A tyrosine on one helix of the target, a four-helix bundle protein from an unclassified Chloroflexota bacterium, marked the site addressed by an 86-residue minibinder. Small aliphatic side chains lay near it, bordered by arginines and glutamates. All structures and all shifts in binding described here came from computation, not experiment.

Target sequence: MDKGLESLKVWQKAMDFVTYSYKNILPVFPDEEKYALTSQLRRALVSIPANIAEGYGRQYFREGIRFGLIARGSLEEVRTYFYLAVRLGYLTEELCAAAISQSVELRRILNGYLKYLEKQLDSKKEVMCLHEDPELYQIEQDFTLTY

Starting binder sequence: SKKEEEFEKEIAKEAKEVLEEAKKNPKEGEKIIEEGLKKLVEKAKGNSTLLFQLIEILDDFLNDVEDEKIYKAVMKIIELIPKIQS

The predicted pose of the binder on its target:
């Protein structure tokens, strides 16, 4: 089994969230927003897995944390656009509730990933040993809530 | 309708009261959230406007909670809402 970016649970969940949003949320925006709000939302969505990937690819725990925090910021930007879309009448309340629930799940997993990286840095590890750290690829649950 | 609007306001008010009580009683907070909010979500079944109001209230509350057990309990309720709608 390859232990690369595609095996990273937080990245997989981010990709699932972006895919969900592309299929279910972006199509409901009116054409007048194509180069405005829709474009802003699309950029913020793609930034989530892209920043996770960048932090992972730099192979330093400090960089993983820095880019993971940027990804979390983009997730909050996406959530803001979801709420705004309801206020503007673009997104139904039912669909928004489902989208927000998806975003909360991703935030939990992302916070767990960040907490794991911070623990590694606190134990004075600097470089991610990507092939020798199976726990990195299994972070899916539960670390967010003490953080 | 007027009755429907009054019902929605009452449920939203009760949700805020449950959250506030849990925050004031950390040792019992998880139980207060699970029992109180689950009942309110069930009462809101079939009412998309109210379920969305509950999501907004719960999501906003997560910004201010520091207690891990209370946070997890609220997360479970948020995850329940889409399952009730479908």
């Amino acid at each position: 089994m390859d232990k690369g970016l595609e095996s990273l649970k937080v990245w997989q969940k981010a990709m699932d969230f972006v895919t969900y949003s592309y299929k279910n949320i972006l199509p409901v925006f009116p054409d007048e927003e194509k180069y405005a709000l829709t474009s802003q939302l699309r950029r913020a969505l793609v930034s989530i897995p892209a920043n996770i990937a960048e932090g992972y690819g730099r192979q330093y725990f400090r960089e993983g944390i820095r880019f993971g925090l940027i990804a979390r910021g983009s997730l909050e930007e996406v959530r803001t656009y979801f709420y705004l879309a309801v206020r503007l009448g673009y997104l139904t309340e039912e669909l928004c509730a489902a989208a927000i629930s998806q975003s909360v799940e991703l935030r939990r997993i992302l916070n767990g990933y960040l907490k794991y990286l911070e623990k590694q840095l606190d134990s004075k590890k600097e470089v991610m040993c990507l092939h020798e750290d199976p726990e990195l690829y299994q972070i899916e649950q539960d670390f967010t809530l003490t953080y | 309708s007027k009755k429907e609007e009054e019902f929605e306001k009452e449920i939203a008010k009760e949700a805020k009261e449950v959250l506030e009580e849990a925050k004031k009683n950390p040792k019992e907070g998880e139980k207060i959230i699970e029992e109180g909010l689950k009942k309110l979500v069930e009462k809101a079944k079939g009412n998309s406007t109210l379920l969305f109001q509950l999501i907004e209230i719960l999501d906003d509350f997560l910004n201010d909670v520091e207690d891990e057990k209370i946070y997890k309990a609220v997360m479970k309720i948020i995850e329940l809402i889409p399952k009730i709608q479908s």

The starting binder met the target through helices 3 and 4. On helix 3, Phe52, Glu56 and Asp59 surrounded the target's Tyr83, and Ile55 lay against its Ala97 and Ile100. Each candidate carried one binder mutation and was compared with the reference, the best design up to that point.

N63D, on helix 3, was expected to reduce affinity. Asn63 had only grazed the target's Arg107, and although aspartate could in principle pair with that arginine, the candidate could not be placed reliably on the target. The contacts did not explain the loss.

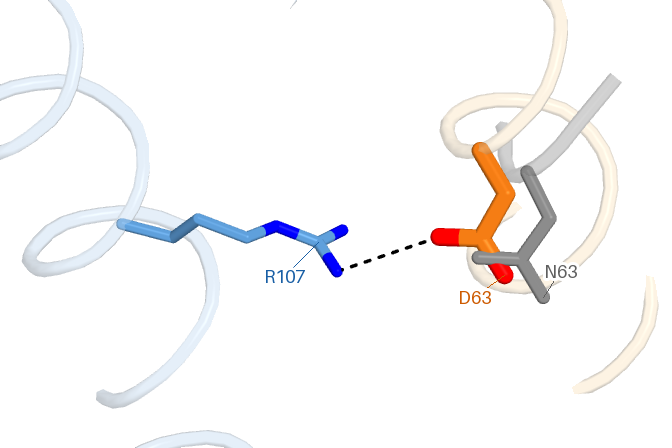
N63D beside the target's Arg107, with the old side chain in gray, the new one in orange and target residues in blue. The close-ups each come from a single predicted structure, whose polar contacts are dashed; the text goes by what most predictions agree on, which may be fewer bonds.

With E68D, on helix 4, predicted binding was improved. Glu68 had no consistent partner, whereas the shorter Asp68 rested against Asp142 near the target's C-terminus. Contact between like charges offered no obvious reason for the gain. This candidate became the reference.

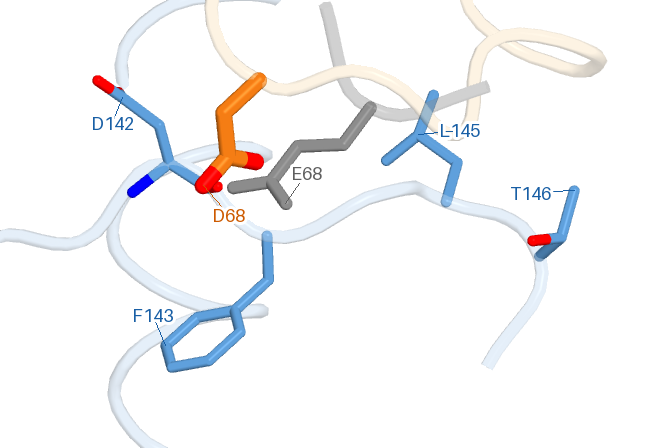
E68D with the target's Asp142, Phe143, Leu145 and Thr146.

S48K, on helix 3, was expected to enhance affinity and was carried forward. Ser48 had scarcely reached the target's Glu93, but lysine lay against it, probably helped by its length and opposite charge. The binder shifted, bringing its Leu51 to Glu93, Phe52 to Thr92 and Ile55 to Cys96. In exchange, Thr49 lost its hydrogen bonds to Glu93, and Phe52 left Tyr83.

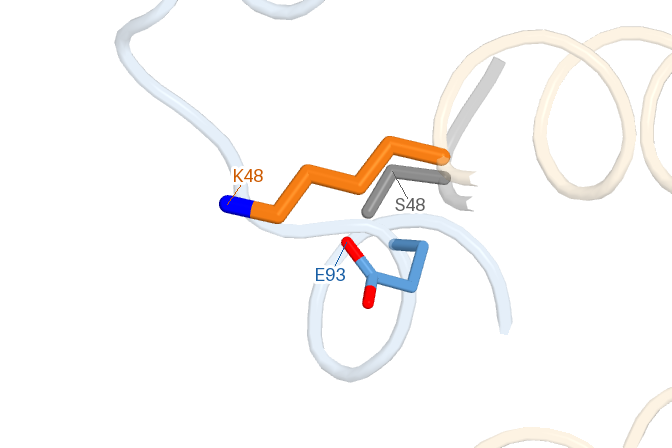
S48K and the target's Glu93, with the old binder superimposed on the new position.

The loop mutation E66D reduced predicted binding sharply. Glu66 had brushed the target's Arg108 and Thr146, while the shorter aspartate kept no stable contact. The binder's Lys48 and Leu51 left Glu93, and its Lys72 came close to the like-charged Arg108. These wider changes may have mattered more than the faint contacts lost in the loop.

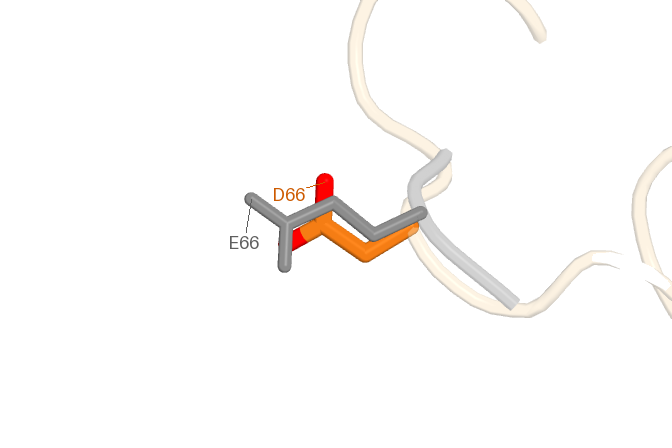
E66D, with the old binder superimposed on the new position and no target residue near enough to draw.

Y71Q, on helix 4, was expected to reduce affinity. The ring of Tyr71 had covered the target's Val104 and Arg108, and glutamine held on to neither. The binder moved, again drawing Lys48 and Leu51 away from Glu93. A broad aromatic face apparently suited the valine and the long arginine side chain better than a flexible amide did.

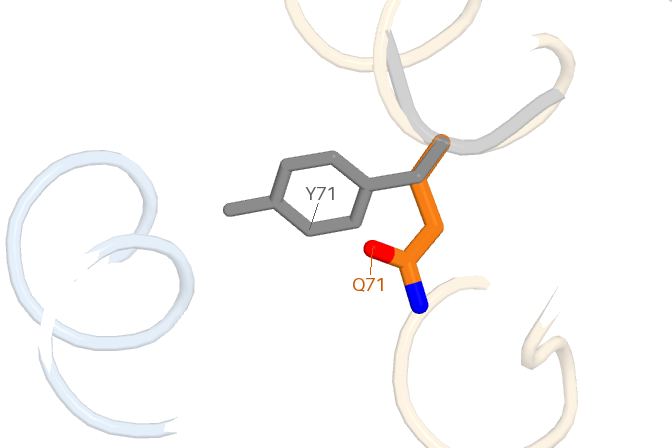
Y71Q, with the old binder overlaid on the new position and no target residue within drawing range.

Predicted binding was greatly reduced by I55D, on helix 3. Ile55 had sat on the target's Cys96, Ala97 and Ile100, and with aspartate no dependable complex emerged. This nonpolar patch presumably could not compensate a carboxylate for the water it would have to shed.

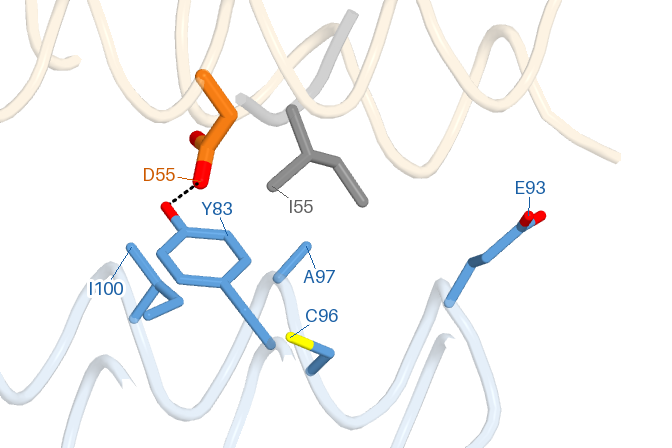
I55D among the target's Tyr83, Glu93, Cys96, Ala97 and Ile100.

For M75I, on helix 4, predicted binding was improved, and the reference was updated. Met75 had stretched across the target's Ser101, Val104 and Glu105, whereas isoleucine touched Val104 alone. A compact, branched side chain may have fitted the valine more closely, but other contacts also changed. The binder's Phe52 moved from Thr92 and Cys96 to Tyr83 and Arg87, its Ile55 reached Tyr83, and its Tyr71 left Val104.

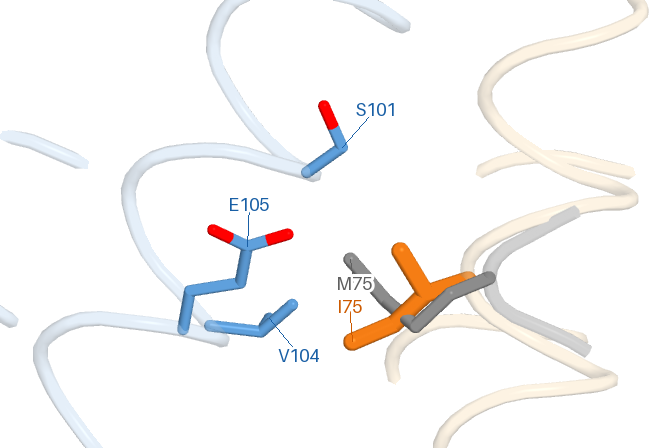
M75I facing the target's Ser101, Val104 and Glu105.

E56K, on helix 3, was expected to reduce affinity substantially. Glu56 had leaned on the target's Tyr83 and formed a salt bridge with Arg87. Lysine kept the tyrosine contact but lost the bridge, and the binder shifted, its Lys48 trading Glu93 for Glu94. A positive charge was probably ill suited to a position facing arginine.

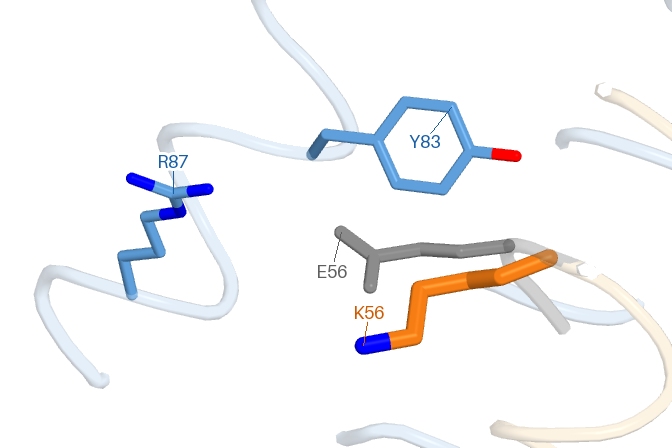
E56K next to the target's Tyr83 and Arg87.

F52A, on the same helix, greatly reduced predicted binding. Phe52 had spanned the target's Tyr83, Val86 and Arg87, and the alanine candidate yielded no trustworthy binding geometry. A methyl group was likely too small to cover the nonpolar surface that the ring had buried.

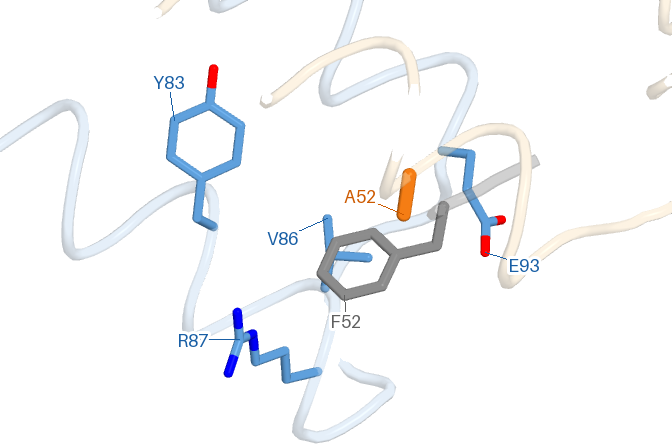
F52A with the target's Tyr83, Val86, Arg87 and Glu93.

Under the reversion K48S, predicted binding was reduced. Where lysine had lain against the target's Glu93, serine only skimmed Glu93 and Glu94. The binder shifted and its Thr49 regained a hydrogen bond to Glu93, evidently without making up the difference. Lysine was thus preferred at this position both before and after M75I.

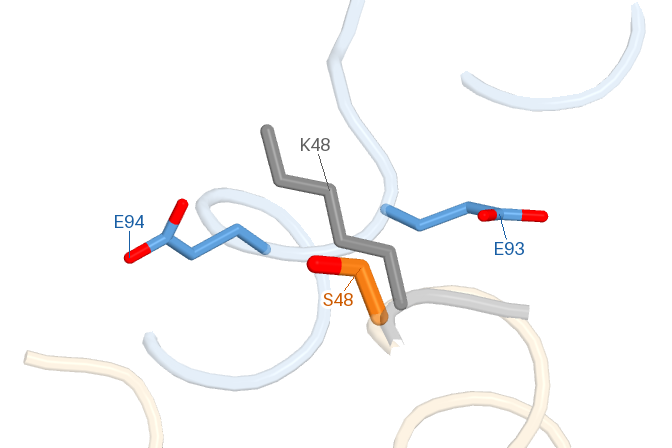
K48S near the target's Glu93 and Glu94, with the old binder superimposed on the new position.

A large reduction in affinity was expected for F52W. The contacts of Phe52 with the target's Tyr83, Val86 and Arg87 gave way to a complex too uncertain to interpret. Taken with F52A, this suggested a recess matched to phenylalanine, which alanine underfilled and tryptophan crowded.

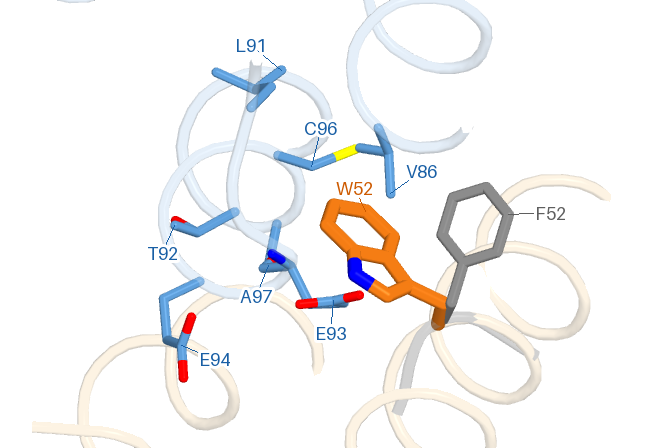
F52W overlaid on the earlier complex, with target residues including Val86, Leu91, Thr92, Glu93 and Cys96.

With I55W, predicted binding was strongly reduced. In the reference, Ile55 contacted the target's Tyr83, Glu93 and Ala97, but the tryptophan candidate found no reliable position. Nonpolar character alone was therefore insufficient, perhaps because the bulky ring held the helices apart.

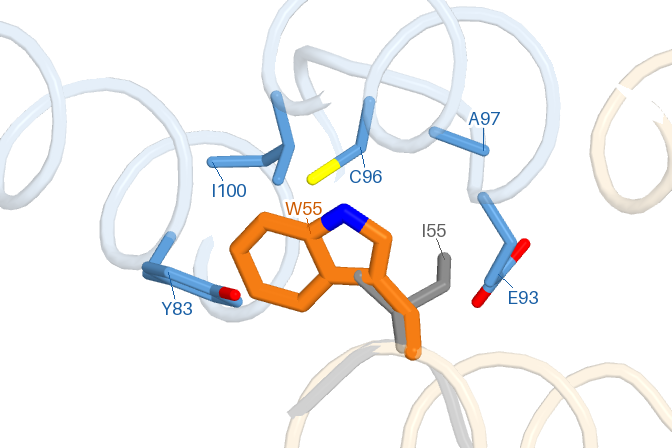
I55W overlaid on the earlier complex, amid the target's Tyr83, Glu93, Cys96, Ala97 and Ile100.

I81D, on helix 4, was expected to reduce affinity considerably. Ile81 had rested on the target's Ala97, and aspartate left the binding mode unresolved. The mutation put a negative charge against a methyl group and near the target's Glu93, either of which could have been costly.

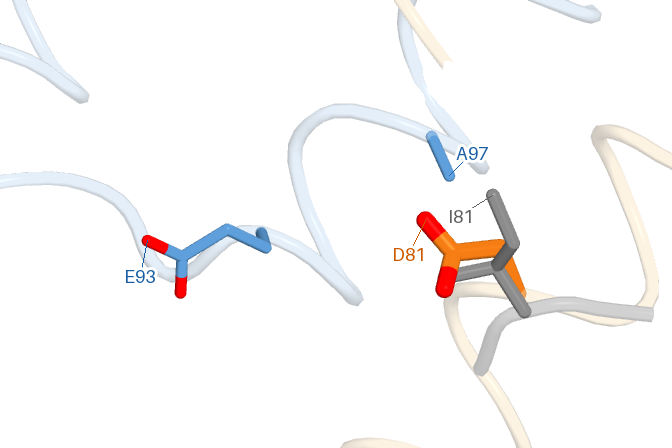
I81D overlaid on the earlier complex, beside the target's Glu93 and Ala97.

Predicted binding was much reduced with I55K. Although the target's Glu93 was among the neighbors of Ile55, along with Tyr83 and Ala97, lysine produced no credible complex. The results for aspartate, tryptophan and lysine together pointed to a position needing an uncharged side chain of moderate size.

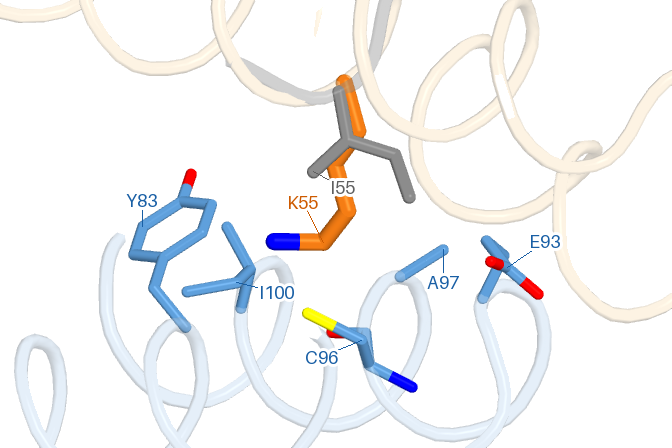
I55K overlaid on the earlier complex, with the target's Tyr83, Glu93, Cys96, Ala97 and Ile100.

E56D was expected to reduce affinity by a wide margin. Aspartate retained the charge with which Glu56 had engaged the target's Arg87, yet the candidate could not be positioned with any certainty. Alongside E56K, this implied that both negative charge and the reach to Tyr83 and Arg87 mattered.

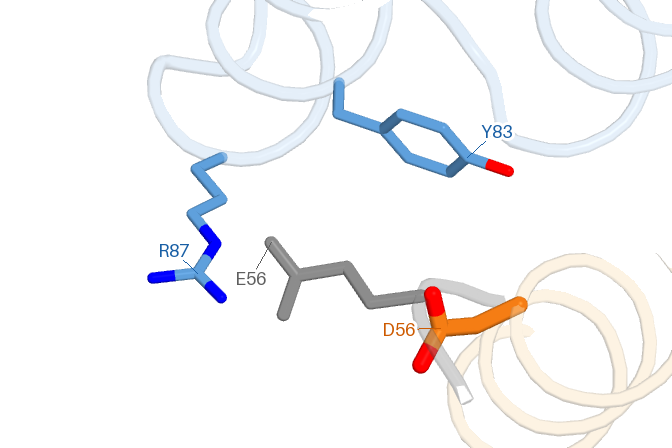
E56D opposite the target's Tyr83 and Arg87.

E79N, on helix 4, improved predicted binding and was retained. Glu79 had touched the target's Ser101 while lying near the like-charged Glu105. Asparagine hydrogen-bonded to Ser101 and presumably relieved the repulsion. Elsewhere, the binder's Glu66 gained a backbone hydrogen bond to Arg108, and its Phe52 returned from Tyr83 and Arg87 to Thr92 and Cys96.

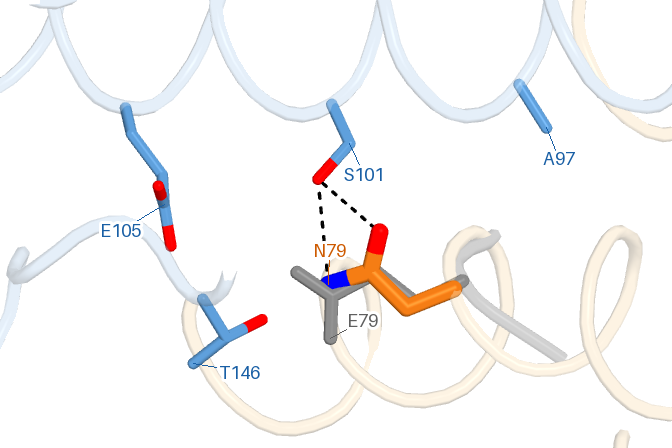
E79N with the target's Ala97, Ser101, Glu105 and Thr146.

The best design overall was S48K+E68D+M75I+E79N. Its predicted binding was greatly improved over the start, and its interface was modelled with confidence. In this complex, the binder's Asp68 formed a salt bridge with the target's Arg108, while Glu56 touched Tyr83 without bridging to Arg87.

Final binder sequence: SKKEEEFEKEIAKEAKEVLEEAKKNPKEGEKIIEEGLKKLVEKAKGNKTLLFQLIEILDDFLNDVEDDKIYKAVIKIINLIPKIQS

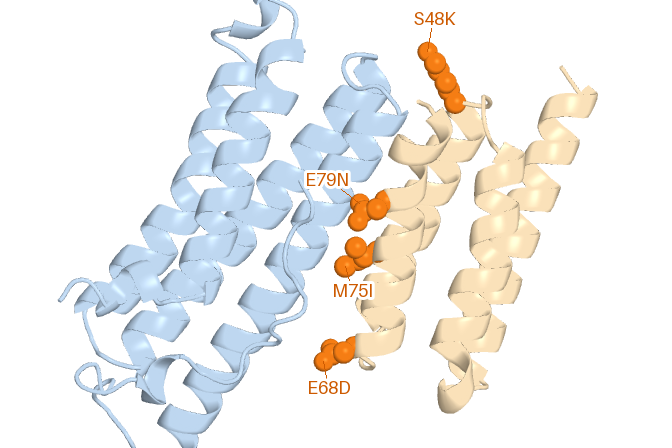
The whole final complex, with the target in pale blue, the binder in pale orange and side chains that differ from the start as orange spheres.

Taken together, the predictions favored a closely fitted nonpolar center. On the binder, this meant phenylalanine at 52 against the target's Val86 and Cys96, and isoleucines at 55, 75 and 81 over Ile100, Val104 and Ala97, with Tyr71 covering Val104 and Arg108. At the margins, they favored lysine at 48 beside the target's Glu93, neutral asparagine at 79 for Ser101, and full-length glutamate at 56 against Tyr83. Toward the target's Arg107 and Arg108, the preferred binder residues were Asn63, Glu66 and Asp68, although the reasons were less clear. The binder's Asp59, which paired with Arg79 and Arg107 and hydrogen-bonded to Tyr83, was never varied. The changes predicted to be most harmful were charge at 55, aspartate at 81, tryptophan at 52 or 55, alanine at 52, charge reversal at 56, and shortening of the glutamate at 56 or 66.